The site considered here, on the chemotaxis protein CheX from Acetoanaerobium, poses a mixed chemical problem. Its exposed strand edges need hydrogen-bond partners, while the nonpolar surface between them is fringed with charges that are costly to strip of water. A 92-residue minibinder has to accommodate both.

Target sequence: MEQNNLSQSVSLAVNDVMSTILGVDVSDNLKILDGDIKEKKISGVMLLLGDKKKLATISMSYNTAQNIVSYMTGLDFNDISNEEIYDGAAELVNMVLGRAKVFLVNTEDYFEITPPFTVIGDDHKFIIKTRLNEYNKVFILDDIELFISIFFID

Starting binder: MDTIELEIEAIKGNSTSIVEVDIDIDSKKDDDGRYSGKIKMRFRLDEYVNGVLVKRGPLTRKYDIDPDRDELDEEVDDLKDDDDLEVRVARN

All structures and binding outcomes below are computational estimates, and none has been measured. Each variant is made from, and compared with, the parent sequence, the best design up to that point. Mutations are always in the binder, and residues of the target are marked as such.

## Variant 1: positions 35 and 43

In p.Tyr35Trp/p.Phe43His, the original tyrosine lies against target Leu49, Gly50 and Glu112 and hydrogen-bonds to Gly50 and Asp51, while the phenylalanine rests on target Phe117. The variant is predicted to bind less well than the parent sequence. Trp35 keeps the packing without the hydrogen bonds, and His43 finds no stable partner. Either loss could be responsible.

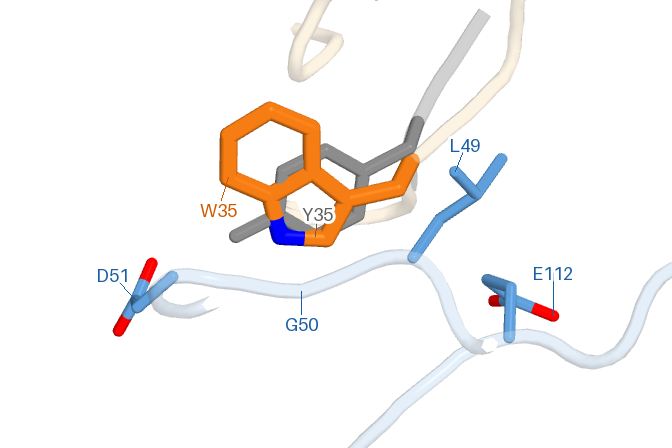
The p.Tyr35Trp site, with the old side chain gray, the new one orange, and target Leu49, Gly50, Asp51 and Glu112 blue. The close-ups each come from a single predicted structure, whose polar contacts are dashed; the discussion ignores those that don't recur across predictions.

## Variant 2: positions 34 and 84

The pair p.Arg34Tyr/p.Asp84Arg replaces a strand arginine that grazes target Glu112 and a loop aspartate that skirts target Ile120 to Asp122. Predicted binding resembles that of the parent sequence, which is retained. Both replacements remain peripheral, which may explain why even a charge reversal is tolerated.

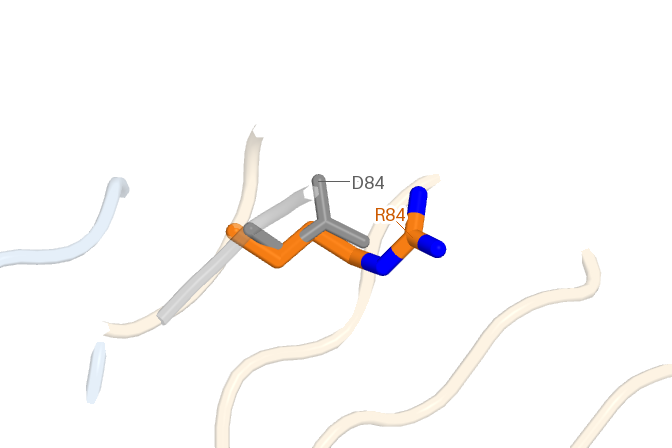
The p.Asp84Arg site, with no target residue near enough to be drawn.

## Variant 3: positions 9 and 25

Before p.Glu9Asp/p.Ile25Glu, Glu9 pairs its backbone with target Lys125 and touches Ile127, and Ile25 packs against target Leu47 and Lys53. The variant is expected to lose a great deal of affinity. The binder shifts, Asp9 disengages, and Glu25 gains a salt bridge to target Lys53 but leaves Leu47. That ion pair probably cannot repay the lost strand pairing and nonpolar contact.

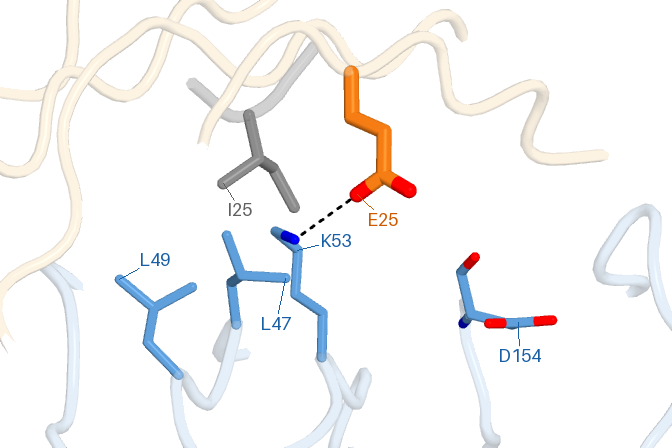
The p.Ile25Glu site with target Leu47, Leu49, Lys53 and Asp154.

## Variant 4: positions 25 and 43

The mutations p.Ile25Leu/p.Phe43Gly alter the same isoleucine and the ring that meets target Phe117. Once they are made, the binder is predicted to grip more loosely. Leu25 trades target Leu47 for Leu49, Gly43 contacts nothing steadily, and binder Ala90 parts from target Pro116. Both replacements of Phe43 forfeit the Phe117 contact, suggesting that it matters, although neither is tested alone.

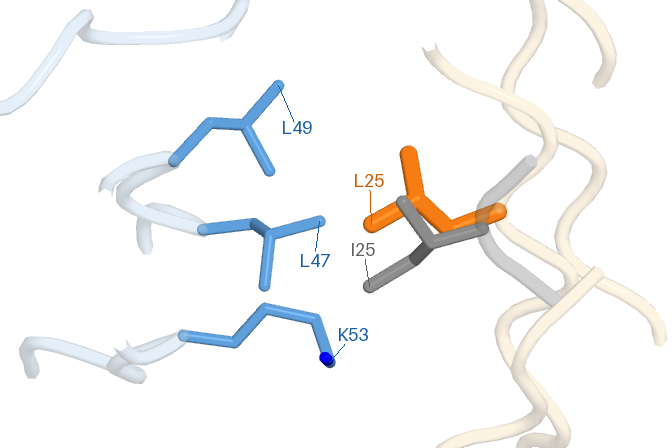
The p.Ile25Leu site with target Leu47, Leu49 and Lys53.

## Variant 5: positions 1 and 10

In p.Met1Ser/p.Ala10Gln, the terminal methionine has no lasting target contact, and the first-strand alanine sits against target His124. Following these mutations, predicted binding is enhanced, and the variant becomes the parent sequence. Ser1 stays free, whereas Gln10 hydrogen-bonds to the backbone of target Asp122, and binder Glu7 gains a salt bridge to target Lys129. A longer polar side chain reaching the loop is a plausible, though unisolated, cause.

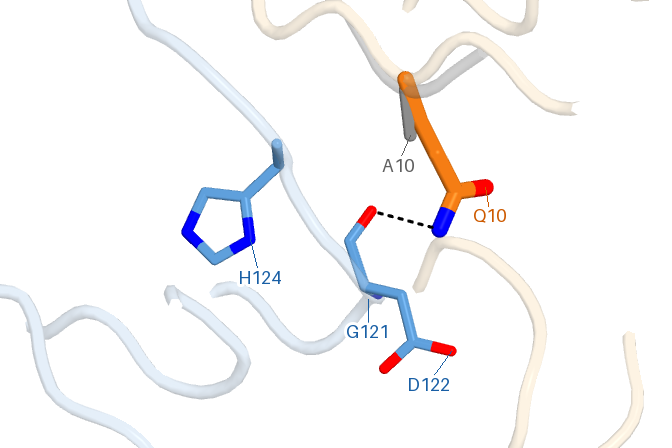
The p.Ala10Gln site with target Gly121, Asp122 and His124.

## Variant 6: positions 5 and 89

The pair p.Glu5Tyr/p.Val89Leu changes a glutamate that brushes target Ile127 to Lys129 and a sixth-strand valine packed against target Phe117. The model expects binding to hold, and the parent sequence stays. Tyr5 remains marginal and Leu89 only grazes Phe117, so the added bulk apparently finds nothing to fill.

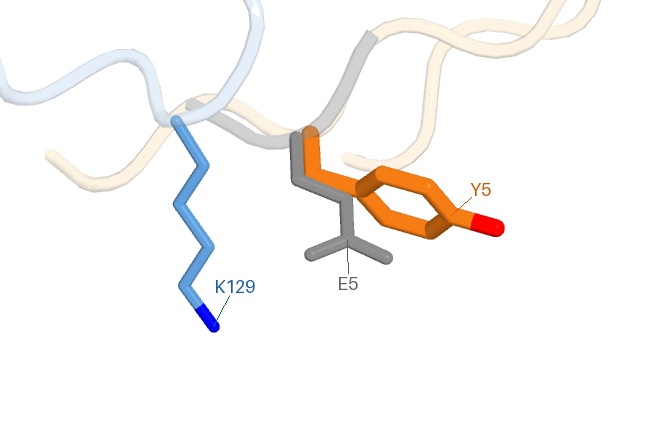
The p.Glu5Tyr site with target Lys129.

## Variant 7: positions 7 and 27

Before p.Glu7Asn/p.Ser27Ile, Glu7 pairs its backbone with target Ile127 and its charge with Lys129, while Ser27 scarcely reaches target Lys53. The variant is predicted to be about equivalent to the parent sequence and is not adopted. Asn7 preserves only the backbone bond, Ile27 meets target Leu49, and binder Tyr35 loses its hydrogen bonds to target Asp51. New packing may offset the polar losses.

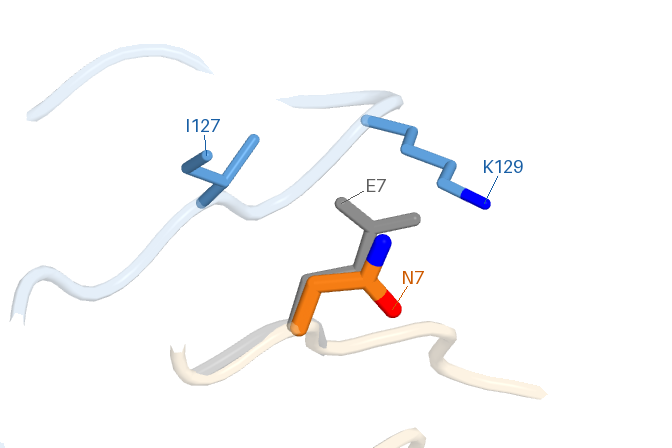
The p.Glu7Asn site with target Ile127 and Lys129.

## Variant 8: positions 63 and 85

The mutations p.Tyr63Ile/p.Leu85Ala replace a fourth-strand ring resting on target Pro115 and a loop leucine lightly touching target Val119 to Gly121 and His124. Predicted binding trails that of the parent sequence. Neither smaller residue holds a contact, and binder Val87 leaves target Phe117. Reduced coverage of nonpolar surface is the likely cost.

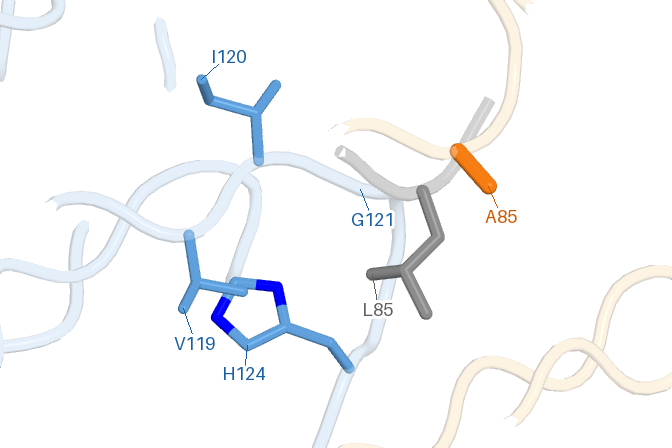
The p.Leu85Ala site with target Val119, Ile120, Gly121 and His124.

## Variant 9: positions 2 and 90

In p.Asp2Glu/p.Ala90Pro, the aspartate forms a salt bridge with target Lys53, and the alanine is in faint contact with target Pro116. The variant is expected to lose affinity. Glu2 keeps the bridge, Pro90 makes only glancing contacts, and binder Val89 leaves target Phe117. Proline, which has a constrained backbone and no amide hydrogen, may suit this edge strand poorly.

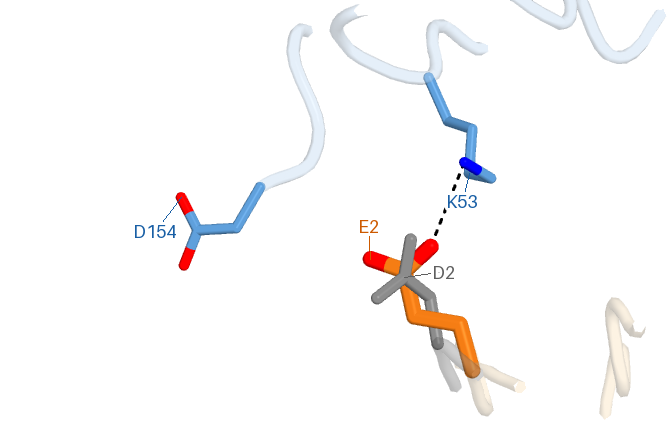
The p.Asp2Glu site with target Lys53 and Asp154.

## Variant 10: positions 35 and 88

The pair p.Tyr35Thr/p.Arg88Gln changes the tyrosine bonded to target Asp51 and a sixth-strand arginine that lies on target Tyr86 and Ile120 and pairs its backbone with Thr118. With both in place, the modelled grip is looser. Thr35 hardly reaches the target. Gln88 keeps the backbone pairing and hydrogen-bonds to target Asp87, but releases Ile120. Shorter reach at either position could explain the decline.

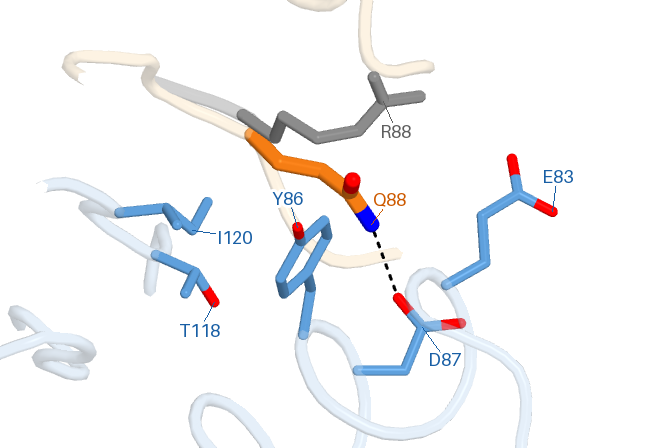
The p.Arg88Gln site with target Glu83, Tyr86, Asp87, Thr118 and Ile120.

## Variant 11: positions 9 and 72

Before p.Glu9Val/p.Leu72Phe, Glu9 binds target Lys125 through both backbone and charge and touches Ile127, while Leu72, in a loop, now has no steady contact. Following these mutations, computed binding is enhanced, making this the new parent sequence. Val9 keeps just the backbone bond, and Phe72 spreads over target Ile113 to Pro116. Binder Arg34 also engages target Tyr110. The newly buried ring probably helps, and valine favors strands more than the aspartate tried earlier, but their contributions cannot be separated.

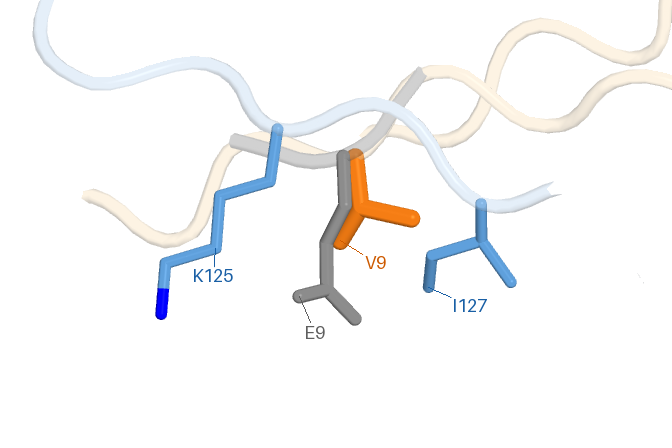
The p.Glu9Val site with target Lys125 and Ile127.

## Variant 12: positions 30 and 76

The mutations p.Asp30Leu/p.Val76Phe affect residues in the second and fifth strands, neither in steady contact with the target. The model expects binding to fall. The replacements make no stable contact either, though binder Arg34 loses target Tyr110. Direct contacts do not explain the result, which may reflect a change within the binder.

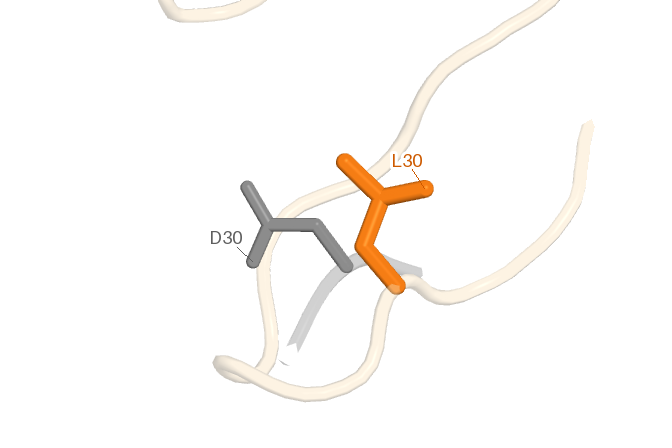
The p.Asp30Leu site, with no target residue close enough to appear.

## Variant 13: positions 35 and 76

In p.Tyr35Trp/p.Val76Phe, the tyrosine packs along target Leu49 to Asp51 and hydrogen-bonds to Asp51 and Glu112, while the valine makes no stable contact. The prediction is far worse than for the parent sequence. Trp35 again packs without hydrogen bonding, and Phe76 stays off the interface. Each mutation has appeared in another unfavorable pair, so both may contribute.

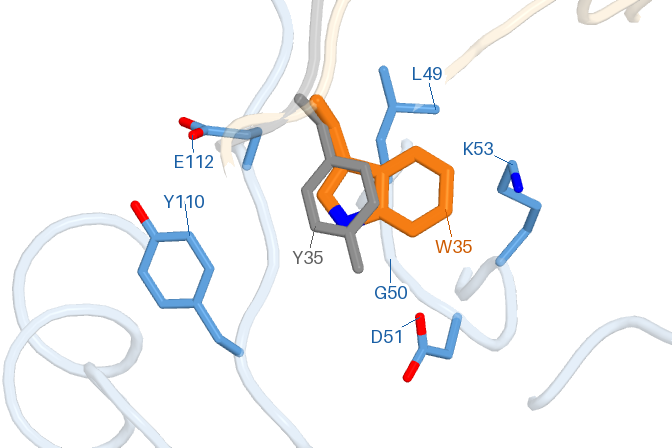
The p.Tyr35Trp site with target Leu49, Gly50, Asp51, Lys53, Tyr110 and Glu112.

## Variant 14: positions 71 and 88

The pair p.Glu71Arg/p.Arg88Tyr replaces a loop glutamate grazing target Asn94 and the arginine, which here forms a salt bridge with target Glu83 besides touching Tyr86 and Ile120. Modelled binding falls short of the parent's. Arg71 merely brushes target Pro115. Tyr88, like glutamine before it, hydrogen-bonds to target Asp87 but loses Ile120, and it cannot form the bridge. A long, flexible cation may fit this acidic border better.

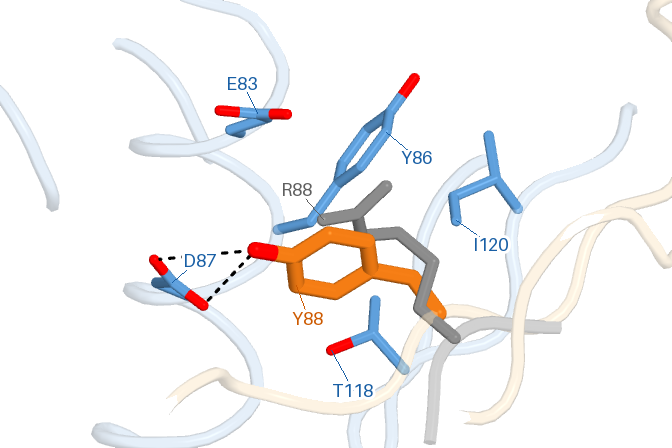
The p.Arg88Tyr site with target Glu83, Tyr86, Asp87, Thr118 and Ile120.

## Variant 15: positions 58 and 90

The mutations p.Pro58Thr/p.Ala90Ile fall in the fourth and sixth strands, at residues with no steady target contact in this parent. The variant is expected to gain affinity and is carried forward. Thr58 stays clear of the target, Ile90 packs against target Pro116, and binder Asp84 gains a hydrogen bond to the backbone of target Asp122. Isoleucine plausibly adds nonpolar contact while suiting the strand better than proline, although Thr58 could help indirectly.

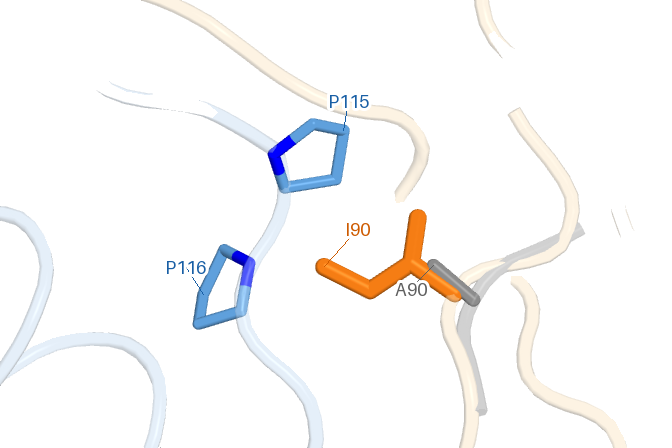
The p.Ala90Ile site with target Pro115 and Pro116.

## The resulting design

The best design overall carries p.Met1Ser/p.Glu9Val/p.Ala10Gln/p.Pro58Thr/p.Leu72Phe/p.Ala90Ile. It is predicted to bind far better than the starting binder, with a confidently modelled interface.

Final binder: SDTIELEIVQIKGNSTSIVEVDIDIDSKKDDDGRYSGKIKMRFRLDEYVNGVLVKRGTLTRKYDIDPDRDEFDEEVDDLKDDDDLEVRVIRN

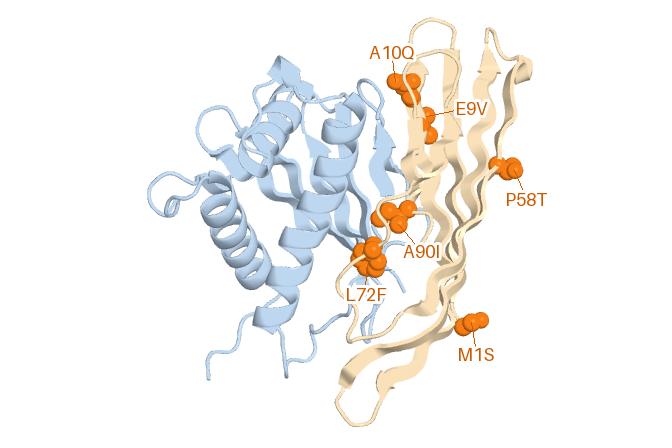
The final complex, with the target pale blue, the binder pale orange, and side chains that differ from the start as orange spheres.

## What the site asks of a binder

Because mutations come in pairs, individual preferences remain inferences. The predictions favor backbone pairing along both edges, from binder positions 7 and 9 to target Ile127 and Lys125, and from 86 and 88 to target Ile120 and Thr118. Between these, they favor nonpolar coverage: aliphatic residues at binder positions 4, 6, 8, 25 and 39, Met41, Phe43 and Val87 on target Phe117, and Tyr63, Phe72 and Ile90 over target Pro115 and Pro116.

At the rim, they favor side chains with reach and polarity: Tyr35 at target Asp51, Gln10 at the backbone of target Asp122, and Arg88 beside target Glu83 and Asp87. The salt bridges from binder positions 7 and 9 appear dispensable. The changes to avoid, on this evidence, are replacing the rings at 35, 43 and 63, exchanging Arg88 for a neutral residue, and introducing aspartate at 9, a charge at 25, phenylalanine at 76 or proline at 90.